# Designing a nanobody against V-type ATP synthase subunit F

The target is V-type ATP synthase subunit F from Mycoplasmatota.

Target sequence: MNNKMDIVAIGTNDTVLLFSAVGCVPIIKESLAEVEKTIFQLAKKSKIIFIDEELYEKIPETIETYQSSLFPMIIPVPMKEDGIGVGLKKVQKNVEKAIGINIF

Starting nanobody, numbered sequentially like the target: DVQLVESGGGLVQPGGSLRLSCAASGDTFSINAMGWYRQAPGKQRELVATITRSGATYYADSVKGRFTISRDNAKNTVYLQMNSLRPEDTAVYYCNALRVTEDYESYHYWGQGTLVTVSS

Predicted complex (target, then binder):
């Protein structure tokens, strides 16, 4: 059985779907309340949560809750259309560092 | 439940153009994004271009400005217009459809592939 929830990417629109190409399960959530609920649920399952950097800035208390925990690591990435290429590269580098996941 | 049929590959000279087509059939309502990948012999399959349901697009750096992805909703078809072709574009091109479930499971559907050869 594959554990496909180890690495996820959260964004507000369907550009997050591109992150499936670098090994993430993409998740679209439109409100901060839904994002925070999703992070809480994923904390039991996920090792790495990549999140749209604009969302990251808006939920500092939730981020702080997980700062000292081994899992999940919550990592902001740019997901706007003009920055999506940078975001994809950042995800790829972090996956390579984790060693637990090799997309090559 | 989703079938993808590619067409439009072939042999072309450098600088030439081709248009690839991918017709989707079956449960197309559930598709969140479609795109094109390519695989050259001895290399890993790589993303070329993607278009989402909302119309957002992404292109690999190696093809920006030369390739255009588009969709025809009435025909459930996506296209890849390939201009200014180079020998390094030689590969088997695969259509891909992505479905993401409410339980966050991602399913990729693949076509059979269509060969593009760019050679003098």
């Amino acid at each position: 059985m594959n554990n496909k929830m180890d690495i996820v990417a959260i964004g507000t629109n369907d550009t997050v779907l591109l992150f499936s190409a670098v090994g993430c399960v993409p998740i679209i959530k439109e409100s901060l309340a839904e994002v925070e609920k999703t992070i809480f649920q994923l904390a039991k399952k996920s090792k790495i949560i990549f999140i749209d950097e604009e969302l990251y800035e808006k939920i500092p208390e939730t981020i702080e809750t997980y700062q000292s925990s081994l899992f999940p690591m919550i990592i902001p990435v740019p997901m706007k259309e003009d920055g999506i290429g940078v975001g994809l590269k950042k995800v790829q580098k972090n996956v390579e560092k984790a060693i637990g996941i090799n997309i090559f | 439940d989703v079938q993808l049929v590619e067409s439009g590959g072939g042999l072309v000279q450098p600088g030439g153009s081709l248009r690839l087509s991918c017709a989707a059939s079956g449960d197309t309502f559930s598709i969140n994004a479609m795109g094109w990948y390519r695989q050259a012999p001895g290399k890993q399959r790589e993303l070329v271009a993607t278009i989402t349901r909302s119309g957002a697009t992404y292109y690999a750096d190696s093809v920006k400005g030369r390739f255009t992805i588009s969709r025809d909703n009435a025909k459930n078809t996506v296209y890849l217009q390939m201009n200014s072709l180079r020998p390094e574009d030689t590969a088997v091109y695969y259509c891909n459809a992505l479905r993401v479930t409410e339980d966050y499971e991602s399913y990729h559907y693949w076509g059979q592939g269509t060969l593009v050869t760019v050679s003098s």

Every structure and outcome here is a computed prediction, untested by experiment.

## The three binding loops

What does substituting the binder's leucine 98 to valine and tyrosine 104 to isoleucine do to the interaction? It is predicted to loosen. In CDR3, Leu98 rests on target Leu17 and Ser20, while Tyr104 lies against target Met5 and Ile27 and hydrogen-bonds to Lys29. Both replacements have less reach, which may be why no reliable pose emerges. The starting sequence remains the working design.

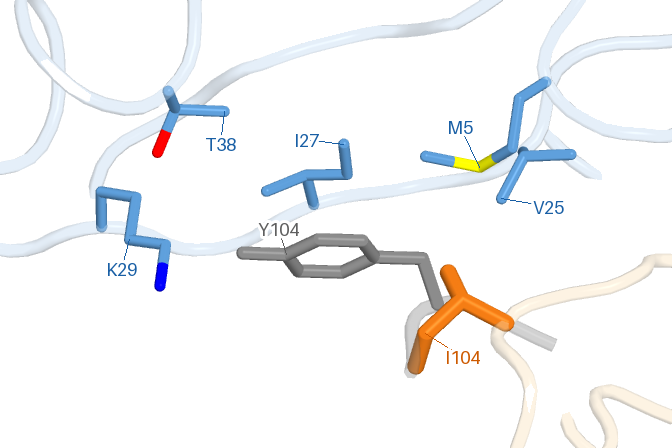
Tyrosine 104 to isoleucine near target Met5, Ile27 and Lys29, with the old side chain gray, the new one orange and target residues blue. Each close-up shows one of several predicted models, with close polar atoms joined by dashes; the text counts only contacts that most of the models share.

Is binding kept, gained or lost with asparagine 32 to tyrosine, threonine 52 to serine and valine 100 to phenylalanine? A large loss is expected. Binder Asn32 touches target Leu17, Thr52 hydrogen-bonds to target Asp14, and Val100 meets target Pro26. The new rings might crowd these sites, but the variant's placement is too uncertain to tell.

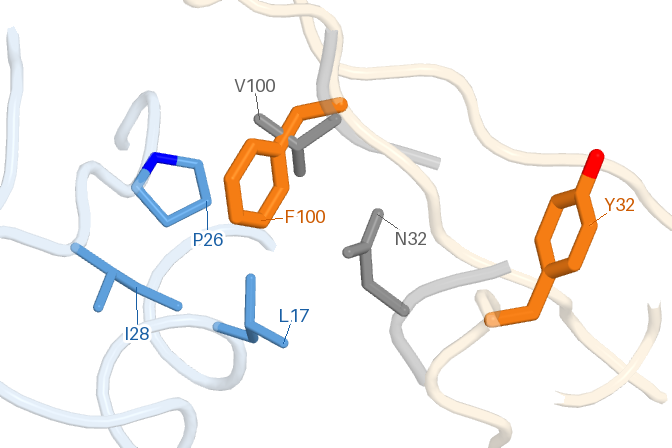
Valine 100 to phenylalanine and asparagine 32 to tyrosine, laid onto the earlier pose near target Leu17 and Pro26.

Would serine 54 to histidine, valine 100 to phenylalanine, tyrosine 104 to phenylalanine and serine 106 to tyrosine give a better binder? No, a far worse one is predicted, with no dependable pose. The step removes the hydroxyls that bond to target Asp14 and Lys29 and adds bulk near target Pro26, so several causes are plausible.

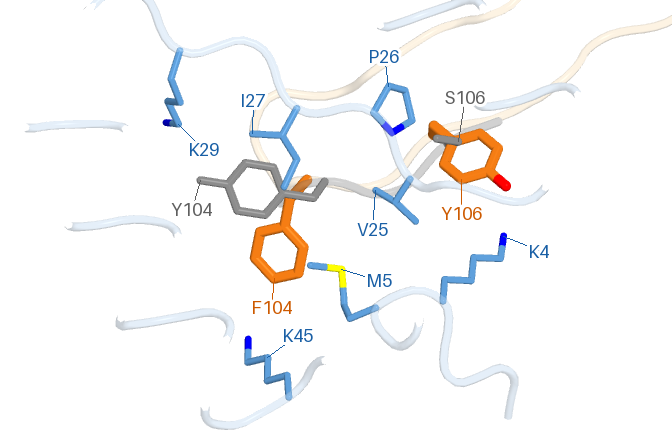
Tyrosine 104 to phenylalanine and serine 106 to tyrosine, laid onto the earlier pose near target Met5, Pro26 and Lys29.

Do serine 54 to glycine, tyrosine 58 to glutamate and histidine 108 to tyrosine improve, impair or maintain binding? They likely impair it severely. Binder Tyr58 in CDR2 covers target Leu18, Gly85 and Leu88, a nonpolar patch that probably suits a charge poorly. With no trustworthy pose, the other substitutions remain suspects too.

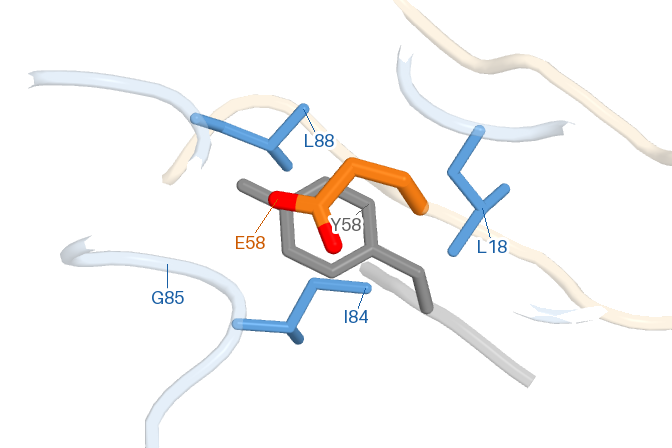
Tyrosine 58 to glutamate near target Leu18, Gly85 and Leu88.

How does the interaction respond to asparagine 32 to valine, arginine 53 to lysine, serine 54 to glutamate and serine 106 to threonine? It is predicted to loosen. Binder Arg53 and Ser54 hold target Asp14 through backbone hydrogen bonds, and a neighboring glutamate could repel that acid. The complex is too poorly defined to confirm this, and the working design is still the original.

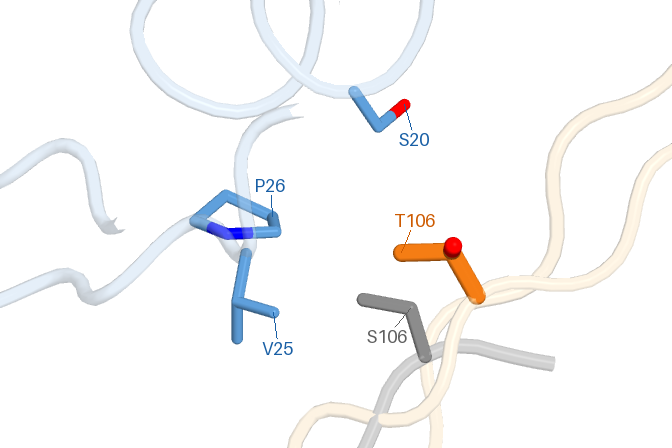
Serine 106 to threonine near target Ser20, Val25 and Pro26.

## CDR2 and the helix around target Leu18

Should threonine 50 to leucine keep, gain or lose binding? A gain is expected, and this becomes the working design. Both side chains contact target Leu18, but leucine offers a larger, wholly nonpolar surface. That probably outweighs binder Leu98 slipping away from target Leu17.

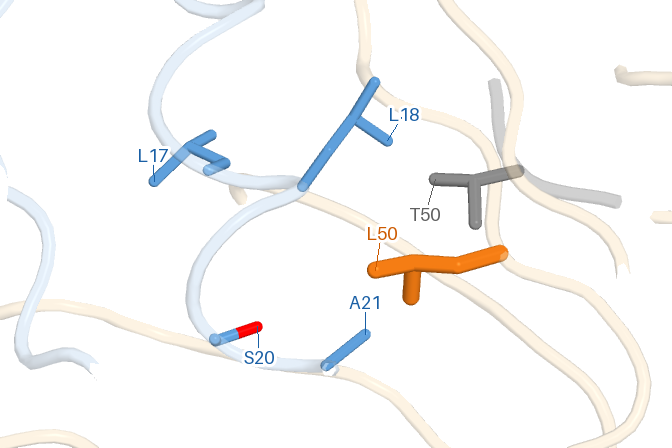
Threonine 50 to leucine near target Leu17, Leu18 and Ala21.

Would ordering asparagine 32 to leucine, alanine 33 to valine, leucine 50 to threonine and alanine 56 to glycine yield a better binder? No, the prediction is much worse, without a settled pose. This step undoes the favorable leucine and removes the methyl group that meets target Thr15. The two CDR1 substitutions cannot be judged separately.

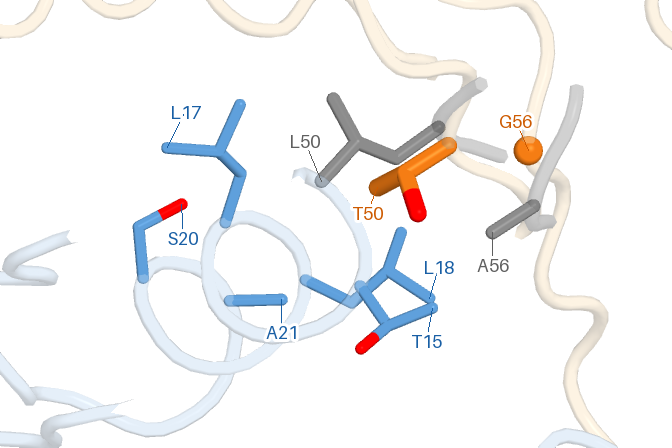
Leucine 50 to threonine and alanine 56 to glycine near target Thr15 and Leu18.

What is the estimate for alanine 56 to serine, tyrosine 58 to phenylalanine and leucine 98 to phenylalanine? Binding likely improves, and all three enter the working design. Binder Ser56 adds a hydrogen bond to target Asp14, and Phe98 spans target Leu17, Ser20 and Pro26, where leucine made little contact. As the pose shifts, the ring at 58 moves from target Ala21 and Leu88 to Asp14, Thr15 and Leu18. The new contacts apparently offset the lost backbone bonds from binder Arg53 and Ser54.

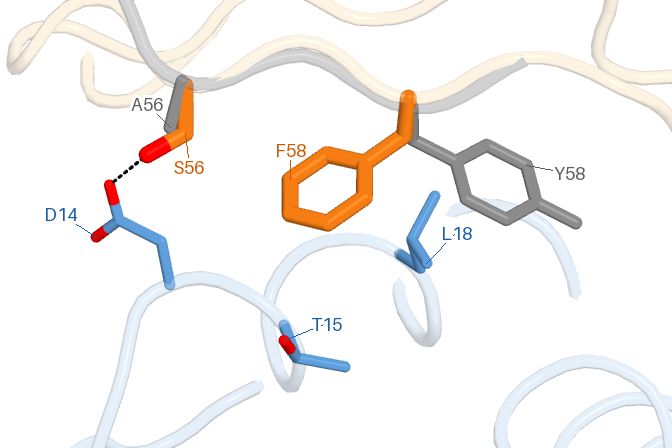
Tyrosine 58 to phenylalanine and alanine 56 to serine near target Asp14, Thr15 and Leu18, with the old binder laid onto the new pose.

What do leucine 50 to isoleucine and phenylalanine 58 to proline do to the interaction? They are predicted to loosen it greatly. Both still touch target Leu18, but Ile50 gives up target Leu17, and Pro58 gives up target Asp14 and Thr15. Shape and reach seem to matter as well as nonpolar character.

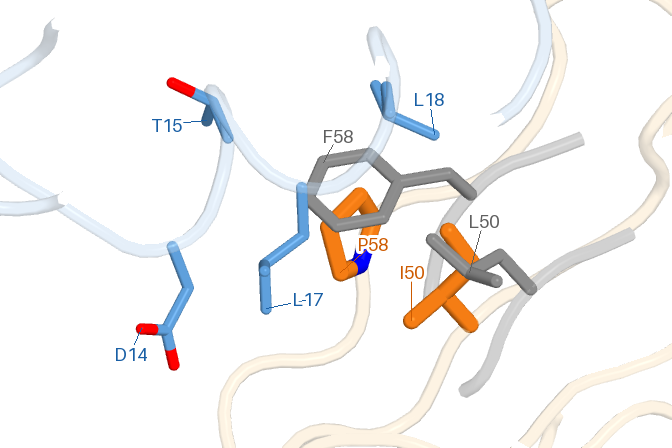
Phenylalanine 58 to proline and leucine 50 to isoleucine near target Asp14, Thr15, Leu17 and Leu18.

Is the variant with serine 56 to threonine and phenylalanine 58 to serine expected to keep, gain or lose binding? It is likely to lose binding. Binder Thr56 drops the hydrogen bond to target Asp14, and little Ser58 reaches only target Leu18. The shifted pose gains a salt bridge from binder Asp61 to target Lys89, apparently too little compensation.

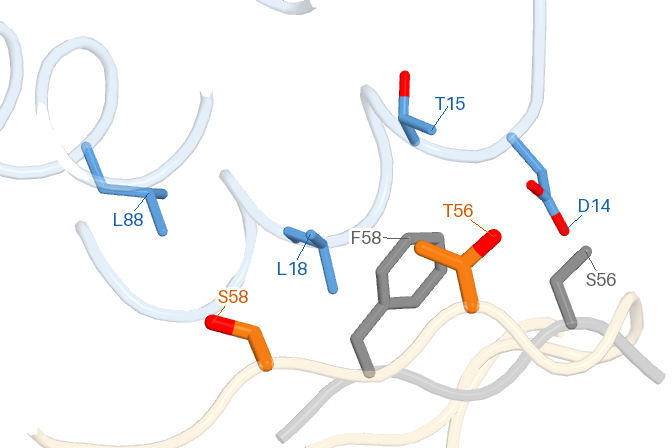
Phenylalanine 58 to serine and serine 56 to threonine near target Asp14, Thr15 and Leu18.

## The target's strands and neighboring helices

Would aspartate 103 to glutamate, tyrosine 104 to glycine, serine 106 to alanine and tyrosine 107 to arginine make a better binder? No, a far worse one is predicted, and its position is unresolved. Glycine erases the ring lying on target Ile27, Lys29 and Thr38, along with its hydrogen bond. That is a plausible cause, though this step does not isolate it.

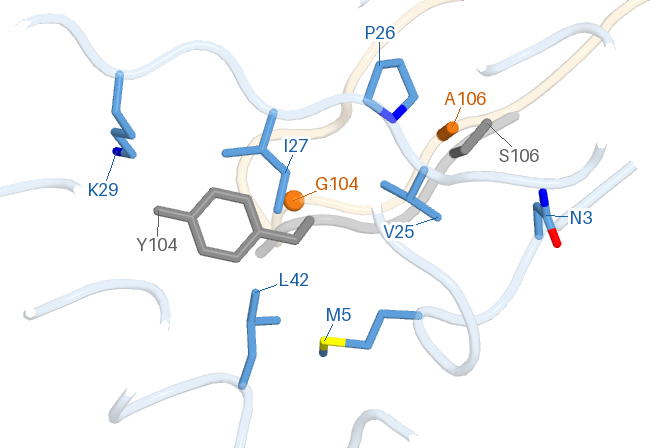
Tyrosine 104 to glycine and serine 106 to alanine, laid onto the earlier pose near target Val25, Ile27 and Lys29.

Do leucine 50 to methionine, phenylalanine 58 to isoleucine, phenylalanine 98 to aspartate and serine 106 to histidine improve, impair or maintain binding? They likely impair it sharply. Binder Asp98 hydrogen-bonds to target Ser20 but abandons Leu17 and Pro26, perhaps a poor trade on such a nonpolar surface. The pose also moves, and binder Ser56 loses its bond to target Asp14.

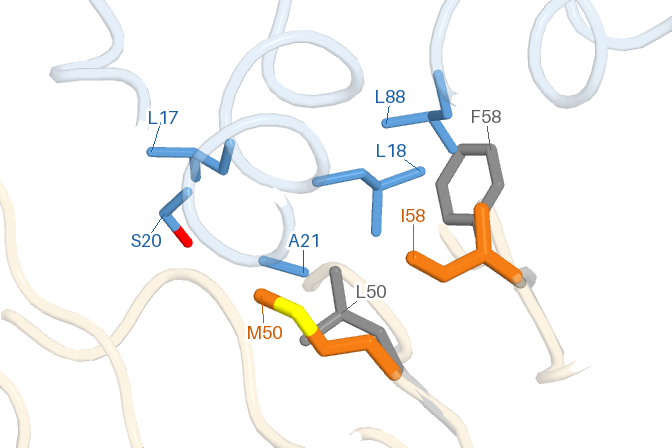
Phenylalanine 58 to isoleucine and leucine 50 to methionine near target Leu17, Leu18 and Leu88, with the old binder laid onto the new pose.

What happens to the interaction with alanine 33 to valine, leucine 50 to methionine, phenylalanine 58 to tyrosine and glutamate 105 to aspartate? It is predicted to tighten, and all four join the working design. In a shifted pose, binder Val33 reaches target Leu17, Met50 covers target Leu18 and Ala21, and Tyr58 lies on target Ile84, Gly85 and Leu88. Binder Asp105 forms a salt bridge with target Lys4. Val33 and Met50 each appeared in a losing step, so their company seems to matter.

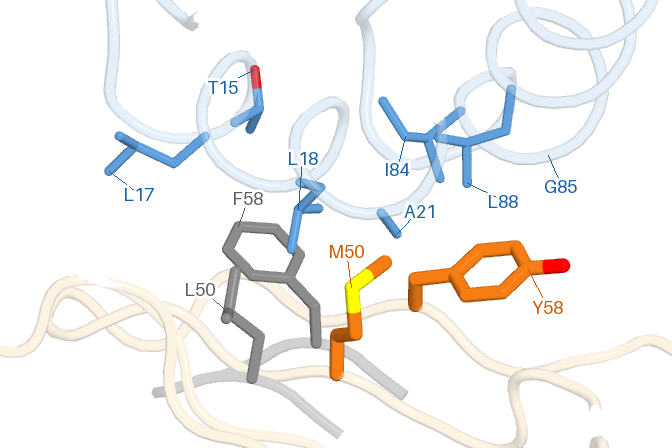
Phenylalanine 58 to tyrosine and leucine 50 to methionine near target Leu18, Ala21, Ile84 and Leu88.

Do tyrosine 58 to phenylalanine, tyrosine 104 to leucine and serine 106 to isoleucine keep, gain or lose binding? A large loss is expected. Binder Leu104 retains target Met5, Val25 and Ile27, but Phe58 leaves target Ile84. Binder Phe98 also loses target Pro26, and His108 releases target Ser20, suggesting that CDR3 sits less well.

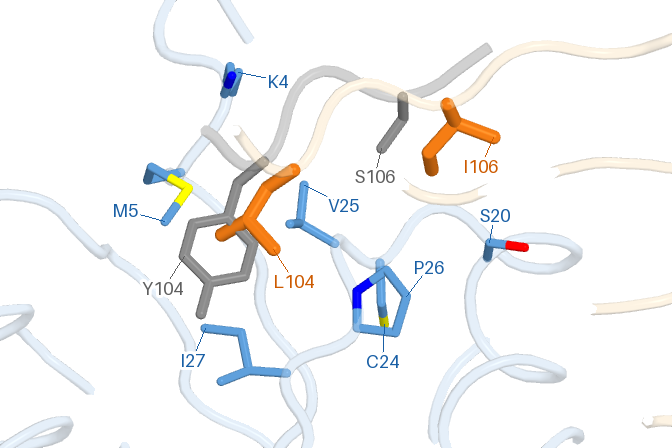
Tyrosine 104 to leucine and serine 106 to isoleucine near target Met5, Ser20, Val25 and Ile27.

Would tyrosine 104 to serine alone give a better binder? No, it is predicted to be much worse. Serine keeps a hydroxyl and touches target Met5, but falls short of Val25 and Ile27. This single substitution suggests that the ring's broad coverage is important.

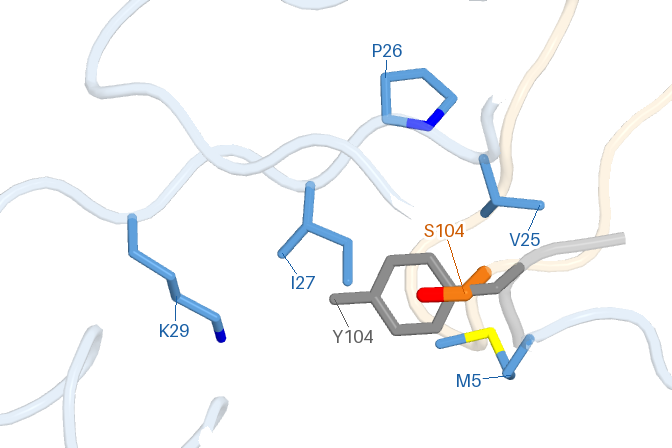
Tyrosine 104 to serine near target Met5, Val25 and Ile27.

## CDR1 and the other loops

Do asparagine 32 to aspartate and serine 54 to histidine improve, impair or maintain binding? They likely improve it, and the working design takes both. Binder Asp32 stays on target Leu17, His54 trades serine's hydrogen bonds for packing against target Asp14, and binder Thr52 gains target Leu17. These contacts do not clearly explain the gain.

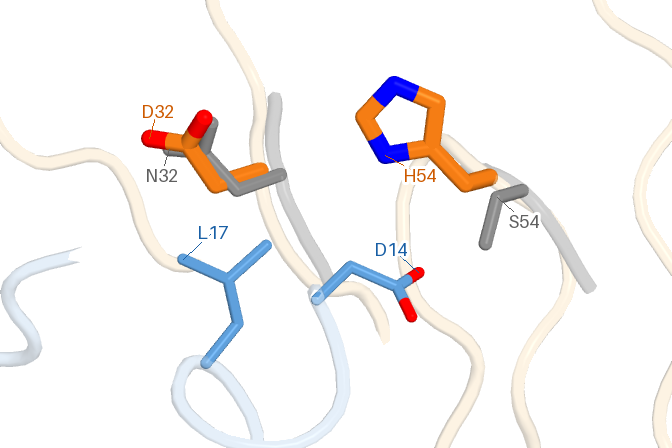
Serine 54 to histidine and asparagine 32 to aspartate near target Asp14 and Leu17.

What do aspartate 32 to threonine and tyrosine 104 to isoleucine do to the interaction? They are predicted to loosen it markedly, leaving no credible pose. Isoleucine cannot supply tyrosine's flat ring or its hydrogen bond to target Lys29, although the substitution beside target Leu17 may also contribute.

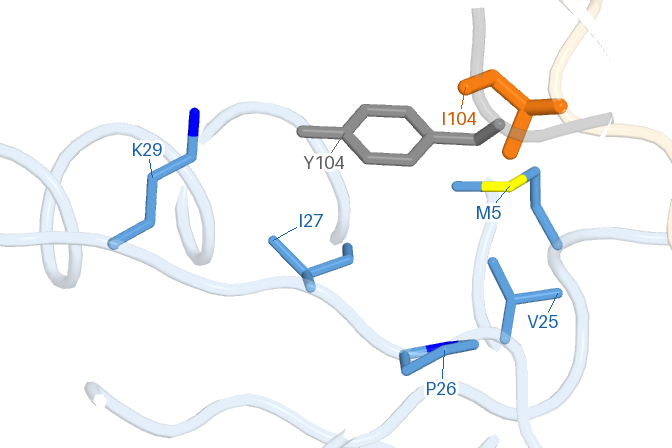
Tyrosine 104 to isoleucine near target Met5, Val25, Ile27 and Lys29.

Is binding kept, gained or lost with valine 33 to leucine and tyrosine 104 to tryptophan? A large loss is expected. Binder Leu33 moves from target Leu17 to Leu18. Trp104 reaches target Thr38 and Leu42 but loses Val25 and the Lys29 bond, while binder Asp103 loses its backbone bond to target Lys4. Extra bulk appears to displace useful contacts.

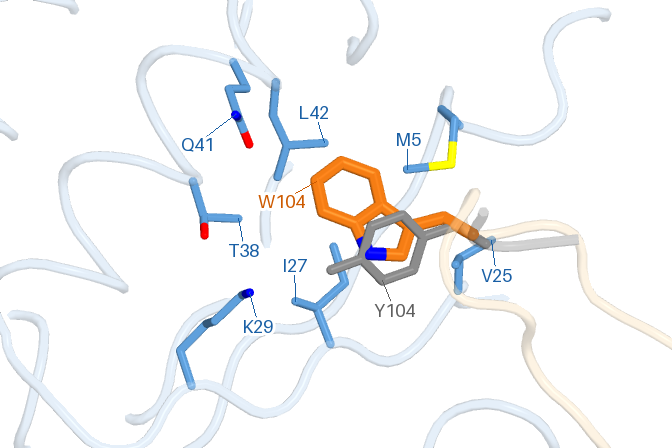
Tyrosine 104 to tryptophan near target Val25, Lys29, Thr38 and Leu42.

## What the target asks of a binder

The best design is the one that took Asp32 and His54, and it also carries Val33, Met50, Ser56, Phe98 and Asp105. Its modelled interface is confident, and it is predicted to bind far better than the start.

Final sequence: DVQLVESGGGLVQPGGSLRLSCAASGDTFSIDVMGWYRQAPGKQRELVAMITRHGSTYYADSVKGRFTISRDNAKNTVYLQMNSLRPEDTAVYYCNAFRVTEDYDSYHYWGQGTLVTVSS

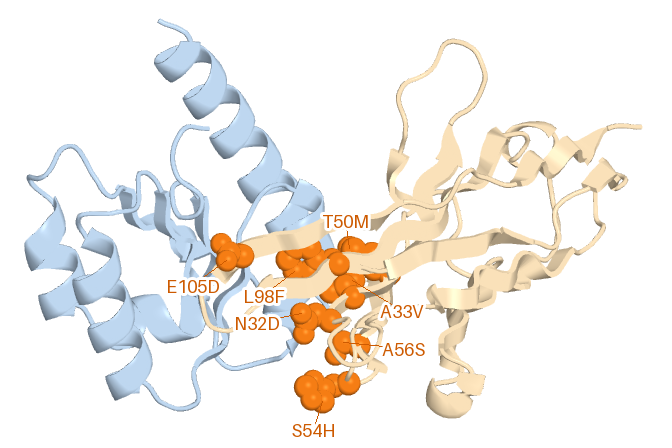
The final complex, with the target pale blue, the binder pale orange and side chains that differ from the start as orange spheres.

The predictions favor nonpolar cover for the target's helices: binder Val33 on Leu17, methionine or leucine at 50 on Leu18, and Phe98 on Ser20 and Pro26. They favor an aromatic ring at binder position 58, here tyrosine on target Gly85 and Leu88. Polar contacts surround this core, with binder Thr52 and Ser56 bonding to target Asp14, Asp103 and Asp105 engaging target Lys4, and His108 bonding to the backbone of target Ser20.

Binder Tyr104, lying on target Met5, Val25 and Ile27 and bonding to Lys29, is best preserved, since every variant replacing it fares worse. The predictions also discourage nonaromatic residues at 58, an acid at 98 and phenylalanine at 100. Most of these preferences come from combined substitutions, and only leucine over threonine at 50 and tyrosine over serine at 104 are shown in isolation.